# Computed redesign of an antibody Fv against ribosomal protein L14e

A valine with a leucine on either side is the most distinctive feature of this site: a greasy strand on 50S ribosomal protein L14e, with an aspartate just before it and a lysine just after. The binder is an antibody Fv. Everything here, structures and outcomes alike, is computed, and no experiment stands behind it.

Target, L14e: MMDVGRVCTKIAGRDAGKKCVITEIIDDKYVMVDGECRARRVNINHLEPLDLVLKVNKSMSKEDIISAMKEAGLKLKERKRNQKELKQNKK

Starting binder, heavy-chain and light-chain: VH: DVQLVESGGGLVQPGGSRKLSCAASGFTFSDYPMHWVRQAPEMGLEWVAYIFYSGSSKYYGDTVKGRFTISRDNPKNTLFLQMTSLRSEDTAMYYCAREGWDGLILDNAMDYWGQGTSVTVSS VL: NIMLTQSPSSLAVSAGERVTMSCKSTQSLDTGYDIGSPLAWYQQKPGQSPKLLIYWTSKRASGVPDRFTGSGSGTDFTLTINSVQPEDLAVYYCHQGTFPPTFGGGTKLEIK

Modelled complex:
Amino acid sequence: MMDVGRVCTKIAGRDAGKKCVITEIIDDKYVMVDGECRARRVNINHLEPLDLVLKVNKSMSKEDIISAMKEAGLKLKERKRNQKELKQNKK
Amino acid sequence: DVQLVESGGGLVQPGGSRKLSCAASGFTFSDYPMHWVRQAPEMGLEWVAYIFYSGSSKYYGDTVKGRFTISRDNPKNTLFLQMTSLRSEDTAMYYCAREGWDGLILDNAMDYWGQGTSVTVSS
Amino acid sequence: NIMLTQSPSSLAVSAGERVTMSCKSTQSLDTGYDIGSPLAWYQQKPGQSPKLLIYWTSKRASGVPDRFTGSGSGTDFTLTINSVQPEDLAVYYCHQGTFPPTFGGGTKLEIK
Repeated sequence: MMDVGRVCTKIAGRDAGKKCVITEIIDDKYVMVDGECRARRVNINHLEPLDLVLKVNKSMSKEDIISAMKEAGLKLKERKRNQKELKQNKK
Repeated sequence: DVQLVESGGGLVQPGGSRKLSCAASGFTFSDYPMHWVRQAPEMGLEWVAYIFYSGSSKYYGDTVKGRFTISRDNPKNTLFLQMTSLRSEDTAMYYCAREGWDGLILDNAMDYWGQGTSVTVSS
Repeated sequence: NIMLTQSPSSLAVSAGERVTMSCKSTQSLDTGYDIGSPLAWYQQKPGQSPKLLIYWTSKRASGVPDRFTGSGSGTDFTLTINSVQPEDLAVYYCHQGTFPPTFGGGTKLEIK
């Protein structure tokens, strides 16, 4: 069940195990994702959909998407780049 | 004010077809997933079908798979249930229901229901 | 498919009493998310459509009085009505929102 806002776990590649949100449907095989993983195009076969859907869109920044994921109570690993990006976004 | 109004029910013979409609108003219909749920006379609730707000994903209960089709026309604020190969056990009140949002999180629950439309399958 | 078993099937109480009803699932509904389990409760008064009371285990829907509380985790969930009012005469259904969604068989509440 792959739609915009669907929270997924990546099941392949270097980001395997990380949580992400579908931000855009490209076609029947590929979607754009963002979240704990890098913002990128991903094959739907590399995603495990979860029962959680967030209100996001393709114009949202990674910081906004991570904030929505945290509002749902997803435990996300905080990273050094994430803290630096938050300071930049507050200006 | 959120309103959901079902129509299209009635008496139908076994093996027949019927298309139910649900007219939505008072909210941005294209933002909300929708369900059909039915209730046979003096019985509990049975989930029938689901459609995501974009219309991209559809799911069906095991008892209706292959016979019922859910669809939506977002510009016209209308949800549909096309029923075919009807059986006596499909006799029920059919409700459309909206799945709501709590802030940025989908409820996974149906926050508004219509009044229902009755379908009776009888010889 | 996850089945839900509600108990008791019916009960009758006096106005002002505390009522507790149970919903048990055949599989854990734990998510690992802080929002809770996708477990909801609906009230259906005679001749009316169902009305959402509780979603995500314990969140009250808009306009629902605070005498209604939901709780639970894993496979065991409870709806509590702290001080039953005459207008609470209804059948109460639990519902789980994974796919496919399922409902419990209902608990009928009567007021003596």

Numbering runs sequentially along each chain and is not an antibody scheme. The valine is target Val53, between Leu52 and Leu54. In the starting model, heavy-chain Phe52, Trp101 and Leu106 lie against it. Target Met1 to Val4 form one flank, and the helix and loop from Ala68 to Leu74 form the other, which the light-chain partly covers. The starting design is the first current lead.

## Heavy-chain p.Trp101Tyr and p.Gly103Glu

With both CDR-H3 substitutions in place, the design is predicted to bind far more weakly, so the starting design stays the current lead. Trp101 covers target Val53, Leu54 and Lys55, while Gly103 only grazes Lys55. The new pair has no reliably modelled placement, so its contacts cannot be read. Tyrosine's smaller ring may cover the strand less well, but Glu103 could share the blame.

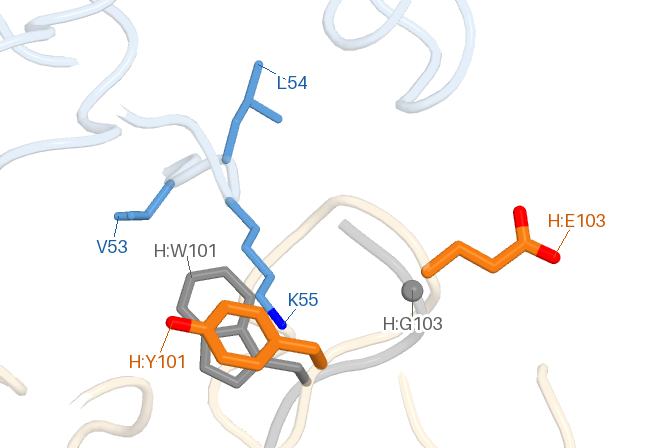
Heavy-chain p.Trp101Tyr and p.Gly103Glu near target Val53, Leu54 and Lys55, with old side chains gray, new ones orange and target residues blue. Throughout, dashed lines are the polar contacts of just the one model drawn; only those that persist from model to model count as bonds in the text.

## Heavy-chain p.Trp101Gln and light-chain p.Asp34Leu

This round joins a CDR-H3 substitution to one in CDR-L1, and the result is predicted to bind far more weakly than the unchanged current lead. Trp101 again gives up its place over Val53, Leu54 and Lys55, and Asp34 its contact with target Gly73. Neither replacement is placed with confidence. Glutamine is smaller and more polar than tryptophan, a plausible handicap on a greasy strand, though the round does not separate the two changes.

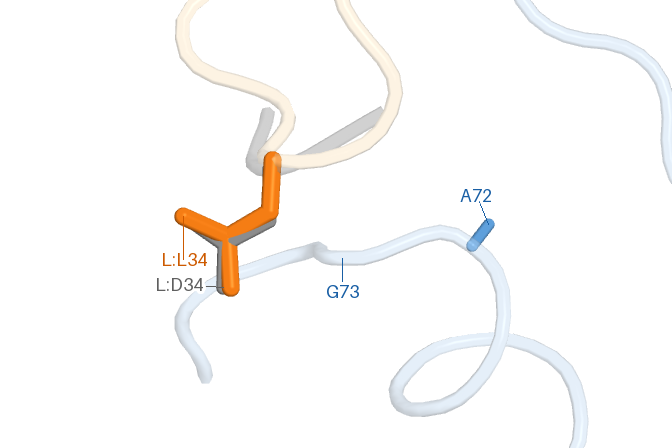
Light-chain p.Asp34Leu near target Ala72 and Gly73.

## Heavy-chain p.Tyr50Arg and p.Ile105Phe

Arg50 in CDR-H2 and Phe105 in CDR-H3 leave predicted binding about level, and the current lead is kept. Tyr50 has no steady target contact; Arg50 forms a salt bridge with target Asp3 but also comes near the like-charged Arg6, which may cancel the benefit. Residue 105 moves from Glu71 and Ala72 to Leu52. Nearby, heavy-chain Leu104 trades Lys55 for Glu71.

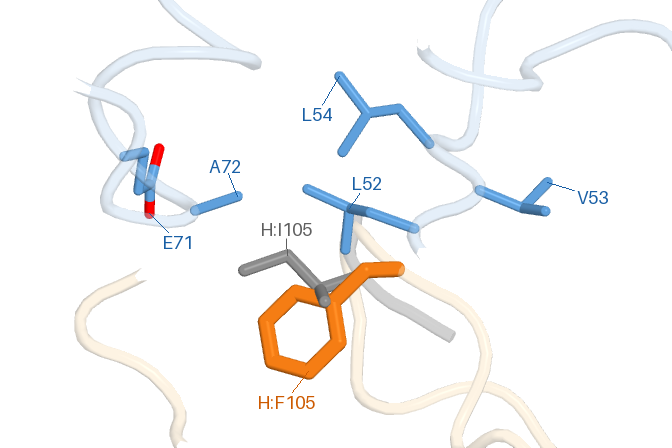
Heavy-chain p.Ile105Phe among target Leu52, Val53, Leu54, Glu71 and Ala72.

## Heavy-chain p.Ser56Arg and light-chain p.Ile35Val

Again the prediction hardly moves when these CDR-H2 and CDR-L1 substitutions are made, and neither is carried forward. Ser56 only brushes target Asp3, whereas Arg56 rests against Asp3 and Ile25. Light-chain Ile35 has a faint contact with Ala72, and Val35 gains a backbone-to-backbone hydrogen bond there. The contacts improve on paper without explaining the flat result.

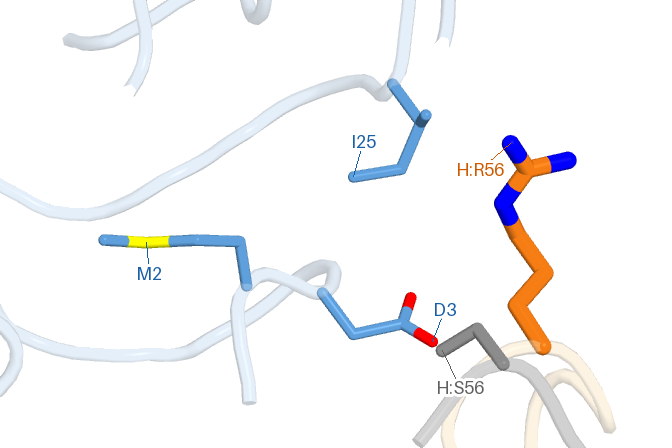
Heavy-chain p.Ser56Arg near target Met2, Asp3 and Ile25.

## Light-chain p.Gly32Ser and p.Asp34Asn

Two neighboring CDR-L1 substitutions give a design predicted to bind about as tightly as the current lead, which stays put. Gly32 grazes target Gly73; Ser32 lightly meets Lys19, Leu50, Leu74 and Lys75 instead. Asn34 keeps the Gly73 contact and adds a backbone-to-backbone hydrogen bond. Losing the aspartate's charge seems to cost little here, perhaps because the neighboring glycine offers no charge to pair with.

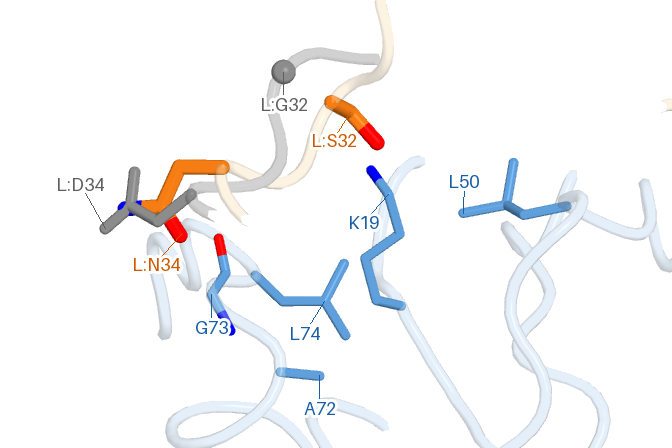
Light-chain p.Gly32Ser and p.Asp34Asn near target Lys19, Leu50, Ala72, Gly73 and Leu74.

## Heavy-chain p.Asp107Thr and light-chain p.Pro38Tyr

Together, Thr107 in CDR-H3 and Tyr38 in CDR-L1 are predicted to bind more tightly, and both pass into the new current lead. Position 107 has no steady target contact before or after. Pro38 has none either, but Tyr38 lies against target Asp51 and hydrogen-bonds to its backbone, while heavy-chain Asn108 loses its own bond to that backbone. Tyrosine's aromatic ring and polar hydroxyl could account for the gain, though Thr107 may contribute unseen.

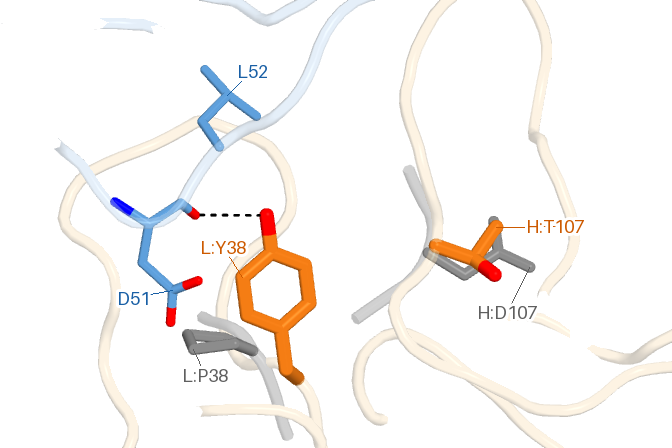
Light-chain p.Pro38Tyr and heavy-chain p.Asp107Thr near target Asp51 and Leu52.

## Heavy-chain p.Ser57Asn and light-chain p.Tyr38Ser

Asn57 in CDR-H2 and Ser38 in CDR-L1 make a design predicted to bind more weakly, so the current lead keeps Ser57 and Tyr38. Asn57 retains the hydrogen bond to target Asp3 and adds one to the backbone of Met2. Ser38, by contrast, only grazes Asp51, and light-chain Tyr33 lets go of Leu50. The small serine probably cannot replace tyrosine's ring, but the substitutions are not separated.

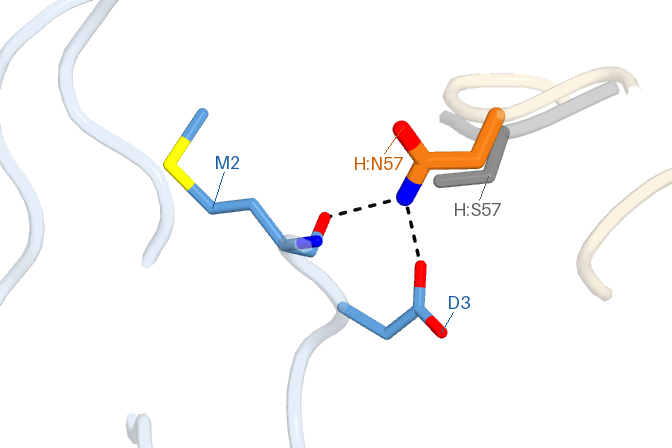
Heavy-chain p.Ser57Asn near target Met2 and Asp3.

## Light-chain p.Asp30Asn and p.Ser37Thr

No real change in predicted binding follows from this CDR-L1 pair, and the current lead stands. Neither position steadily meets the target, before or after. Elsewhere, heavy-chain Tyr53 gains a hydrogen bond to the backbone of Val4 and light-chain Asp34 a backbone pairing with Ala72, while light-chain Tyr33 loses Leu50 and Phe99 loses Met1. Those shifts may roughly balance.

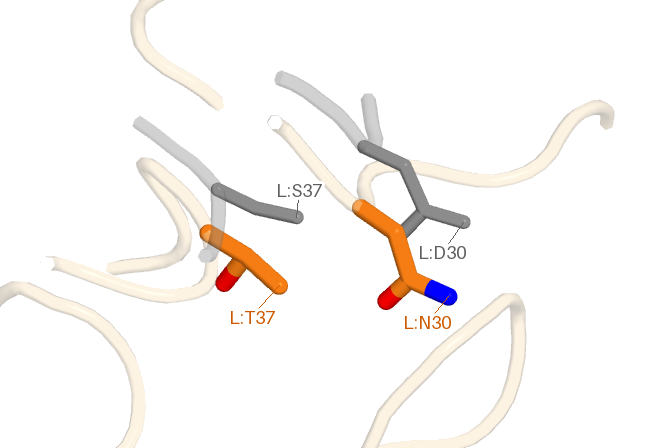
Light-chain p.Asp30Asn and p.Ser37Thr, with no target residue close enough to be drawn.

## Heavy-chain p.Tyr53Leu and p.Ser56Asp

Leu53 and Asp56, both in CDR-H2, yield a design predicted to bind more tightly; it becomes the current lead, with Thr107 and light-chain Tyr38 retained. The contacts do not show why. Tyr53 only skims target Val4 and Val56, and Leu53 only skims Asp3. Ser56 lightly meets Asp3, and Asp56 lightly meets Ile25. The gain belongs to the pair, with no clear cause.

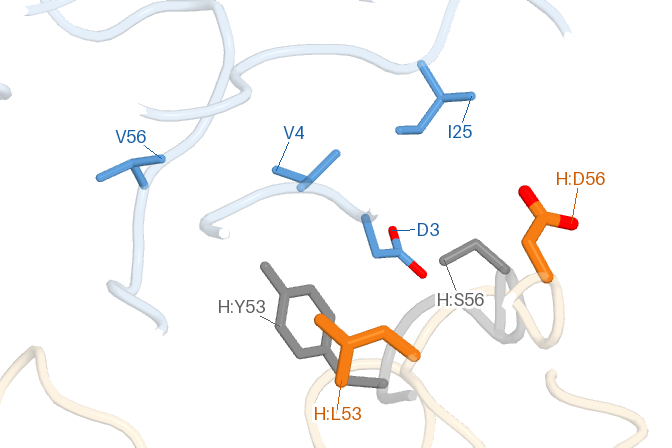
Heavy-chain p.Tyr53Leu and p.Ser56Asp near target Asp3, Val4, Ile25 and Val56.

## Heavy-chain p.Leu53Ile and p.Leu106Glu

Ile53 in CDR-H2 and Glu106 in CDR-H3 are predicted to bind far more weakly, and the current lead keeps both leucines. Position 53 loses just a faint touch on target Asp3. Glu106 still pairs backbone to backbone with Val53 and still lies against it, so the contacts look preserved. A likely reason is the charge now pressed against a greasy valine, although Ile53 is not ruled out.

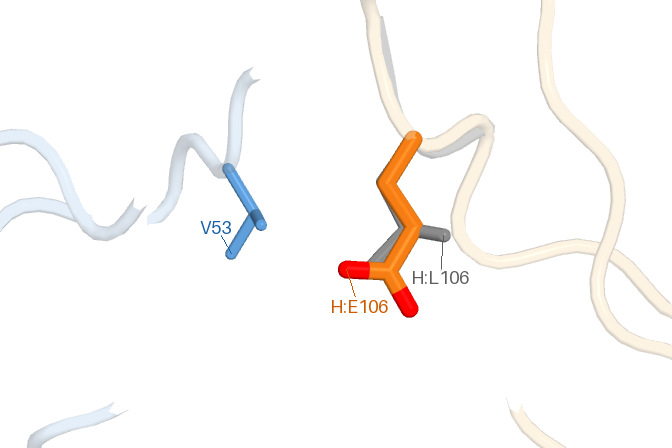
Heavy-chain p.Leu106Glu beside target Val53.

## Light-chain p.Gly32Asp and p.Pro100Ile

Asp32 in CDR-L1 and Ile100 in CDR-L3 leave the design predicted to bind about as tightly as before, and the current lead is unchanged. Gly32 has no steady contact, and Asp32 manages only a light one with target Gly73. Position 100 stays clear of the target throughout. With so little contact at stake, a flat result is unsurprising.

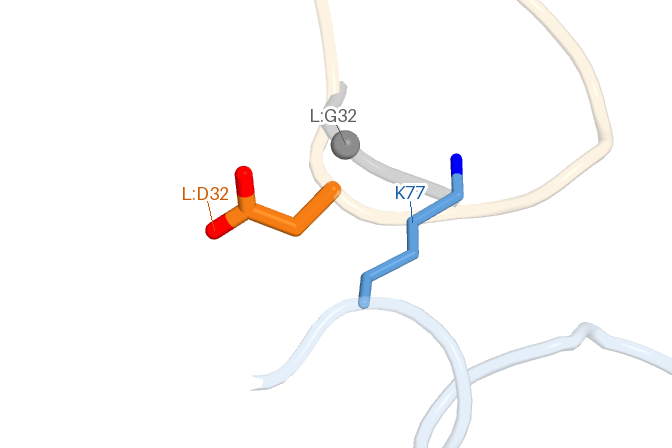
Light-chain p.Gly32Asp, with target Lys77 drawn.

## Light-chain p.Asp34Asn and p.Tyr38Pro

This CDR-L1 pair, which restores the original proline at 38, is predicted to bind more weakly; the current lead stays. Asn34 now touches target Ala72 and Gly73 only lightly. Pro38 drops both the hydrogen bond to Asp51's backbone and the contact with Asp51. Since Asn34 is tolerated alongside Ser32, losing the tyrosine is the likelier cause.

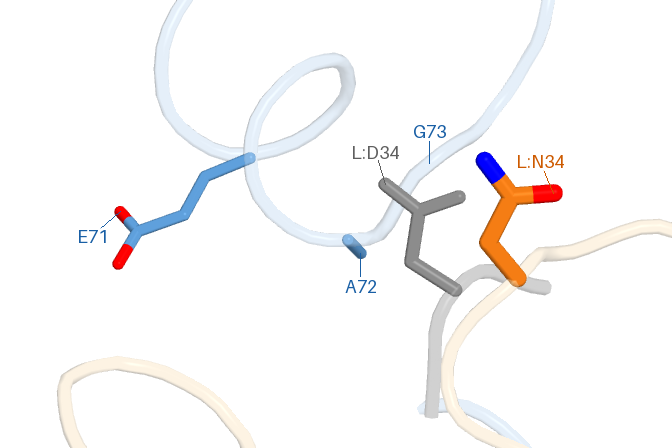
Light-chain p.Asp34Asn near target Glu71, Ala72 and Gly73.

## Heavy-chain p.Phe52Gln and light-chain p.Tyr38Pro

Predicted binding is weaker with Gln52 in CDR-H2 and Pro38 in CDR-L1, so neither enters the current lead. Phe52 spans target Asp3 and Val53; Gln52 keeps Asp3, loses Val53 and hydrogen-bonds to the backbone of Val4. Pro38 again has no steady contact. A polar side chain is a poor stand-in for an aromatic ring beside valine, but both substitutions may contribute.

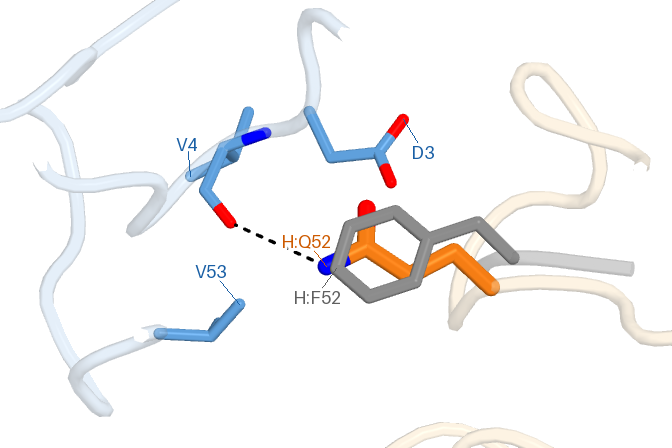
Heavy-chain p.Phe52Gln near target Asp3, Val4 and Val53.

## Heavy-chain p.Leu106Met and light-chain p.Tyr38Gln

Met106 in CDR-H3 with Gln38 in CDR-L1 is predicted to bind more weakly, and the current lead holds. Met106 preserves Leu106's contact and backbone pairing with target Val53. Gln38 keeps the hydrogen bond to Asp51's backbone but loses the broader contact, perhaps for want of a ring. New contacts from heavy-chain Asn108 to Asp51's backbone and light-chain Ile35 to Ala72 do not make up the difference.

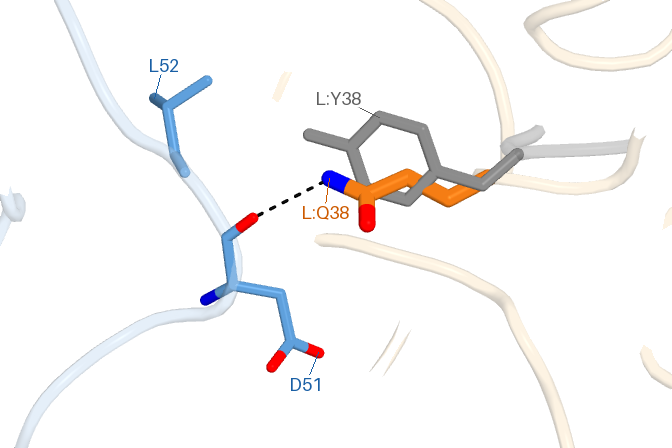
Light-chain p.Tyr38Gln near target Asp51 and Leu52.

## Heavy-chain p.Ile105Met and light-chain p.Tyr38Trp

Met105 in CDR-H3 and Trp38 in CDR-L1 also come out predicted to bind more weakly, leaving the current lead in place. Met105 keeps target Ala72 and adds Leu52. Trp38 covers Asp51 and Leu52 but loses the hydrogen bond to Asp51's backbone. Heavy-chain Tyr59 and Asn108 gain bonds to the backbones of Met2 and Asp51, so the contacts alone do not explain the drop.

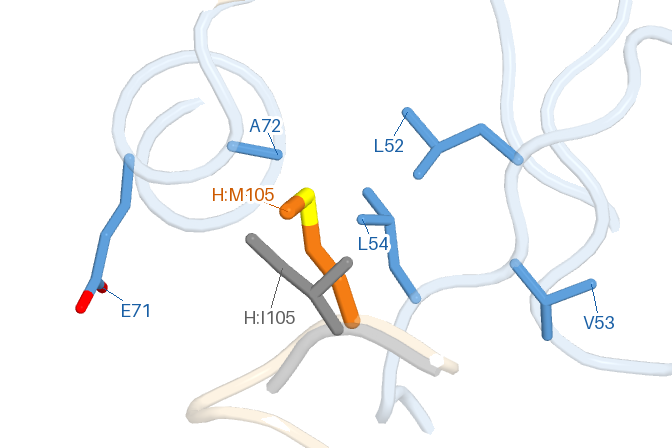
Heavy-chain p.Ile105Met among target Leu52, Val53, Leu54, Glu71 and Ala72.

## Light-chain p.Tyr38Pro and p.Thr98Ser

Pro38 in CDR-L1 and Ser98 in CDR-L3 produce a design predicted to bind more weakly than the current lead, which is retained. Pro38 still rests on target Asp51 but lacks tyrosine's hydrogen bond. Ser98 swaps Thr98's contact with Asp51 for a hydrogen bond to it. Heavy-chain Asn108 and light-chain Tyr33 and Asp34 also gain hydrogen bonds, so a simple tally of contacts would mislead here.

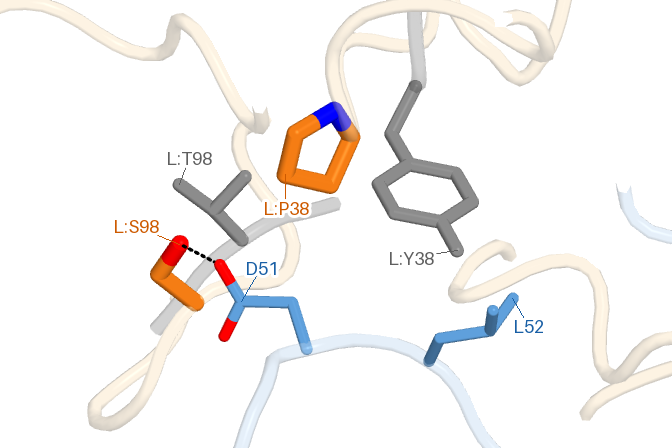
Light-chain p.Tyr38Pro and p.Thr98Ser near target Asp51 and Leu52.

## Heavy-chain p.Phe52Tyr and light-chain p.Tyr33Glu

Tyr52 in CDR-H2 and Glu33 in CDR-L1 are predicted to bind more weakly, and the current lead keeps Phe52 and Tyr33. Tyr52 stays on target Asp3 and reaches Val4, including a hydrogen bond to its backbone, but leaves Val53. Glu33 merely grazes Leu50 and Leu74, where Tyr33 lies against Leu52 and Leu74; light-chain Asp34 also loses Gly73. A charge among leucines is a likely penalty, though Tyr52 may add to it.

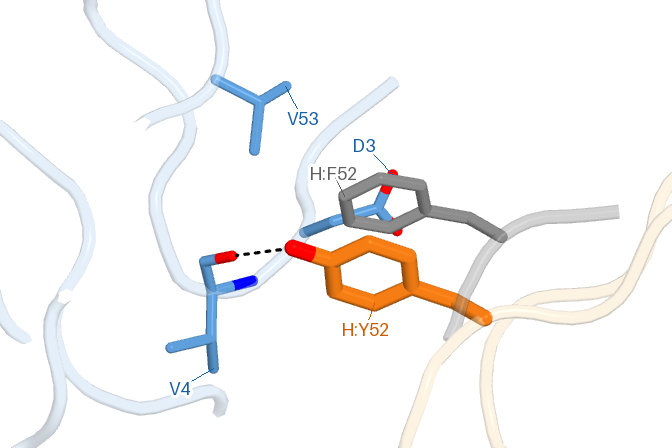
Heavy-chain p.Phe52Tyr near target Asp3, Val4 and Val53.

## Light-chain p.Tyr33Val and p.Asp34Asn

Val33 and Asn34, side by side in CDR-L1, are predicted to bind about as tightly as the current lead, which is not replaced. Val33 gives up target Leu52 and Leu74 for Gly73. Asn34 touches Ala72 and Gly73 and pairs backbone to backbone with Ala72, while heavy-chain Tyr50 settles on Met1. Valine is smaller than tyrosine but still nonpolar, which may be why position 33 tolerates it.

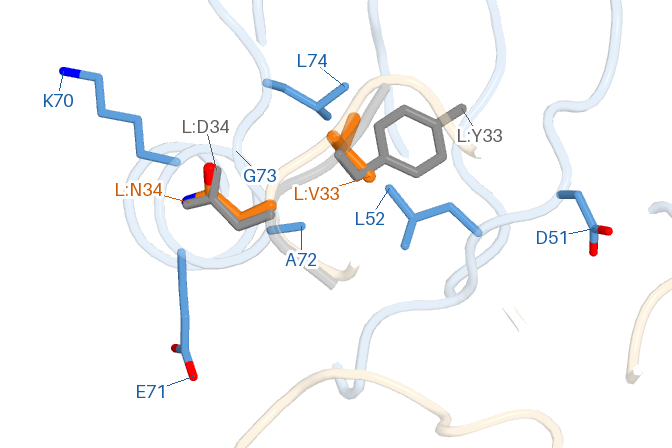
Light-chain p.Tyr33Val and p.Asp34Asn near target Asp51, Leu52, Lys70, Glu71, Ala72, Gly73 and Leu74.

## The overall best design

The final current lead carries heavy-chain p.Tyr53Leu, p.Ser56Asp and p.Asp107Thr with light-chain p.Pro38Tyr. It is predicted to bind far more tightly than the starting design, with moderate confidence in its modelled interface.

Final binder, heavy-chain and light-chain: VH: DVQLVESGGGLVQPGGSRKLSCAASGFTFSDYPMHWVRQAPEMGLEWVAYIFLSGDSKYYGDTVKGRFTISRDNPKNTLFLQMTSLRSEDTAMYYCAREGWDGLILTNAMDYWGQGTSVTVSS VL: NIMLTQSPSSLAVSAGERVTMSCKSTQSLDTGYDIGSYLAWYQQKPGQSPKLLIYWTSKRASGVPDRFTGSGSGTDFTLTINSVQPEDLAVYYCHQGTFPPTFGGGTKLEIK

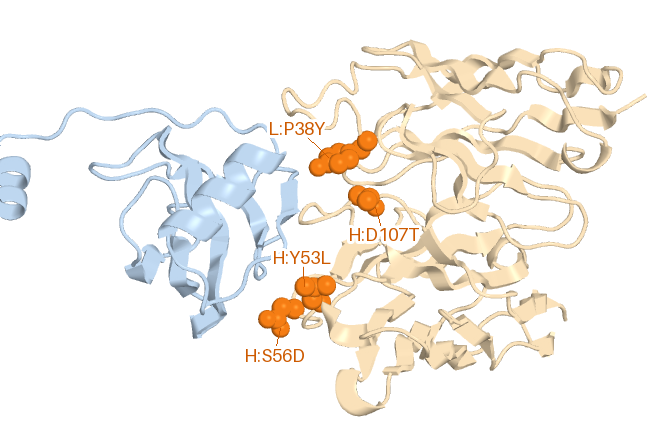
The whole final complex, with the target pale blue, the binder pale orange and the side chains that differ from the start as orange spheres.

## What this target wants from a binder

The predictions favor a broad, greasy heavy-chain surface over target Leu52 to Leu54. Position 101 appears to want tryptophan: both designs without it fall far behind, though each carries a second substitution. Position 106 wants a nonpolar side chain, and glutamate there is best avoided. Position 52 seems best as phenylalanine, which reaches both Asp3 and Val53; glutamine and tyrosine each lose Val53, in designs with other changes.

On the light-chain, position 38 is the clearest preference. Tyrosine both covers Asp51 and bonds to its backbone, and every design replacing it with serine, proline, glutamine or tryptophan is predicted to be weaker, always with a partner substitution present. Position 33 accepts tyrosine or valine, while glutamate looks unwise beside the leucines. Position 34 tolerates asparagine.

Leu53 and Asp56 are favored as a pair, for reasons the contacts leave open. Around the edges, at light-chain 30, 32, 37 and 100, the substitutions tried change little. Added hydrogen bonds do not reliably improve the prediction, so keeping the greasy core and Tyr38 comes first.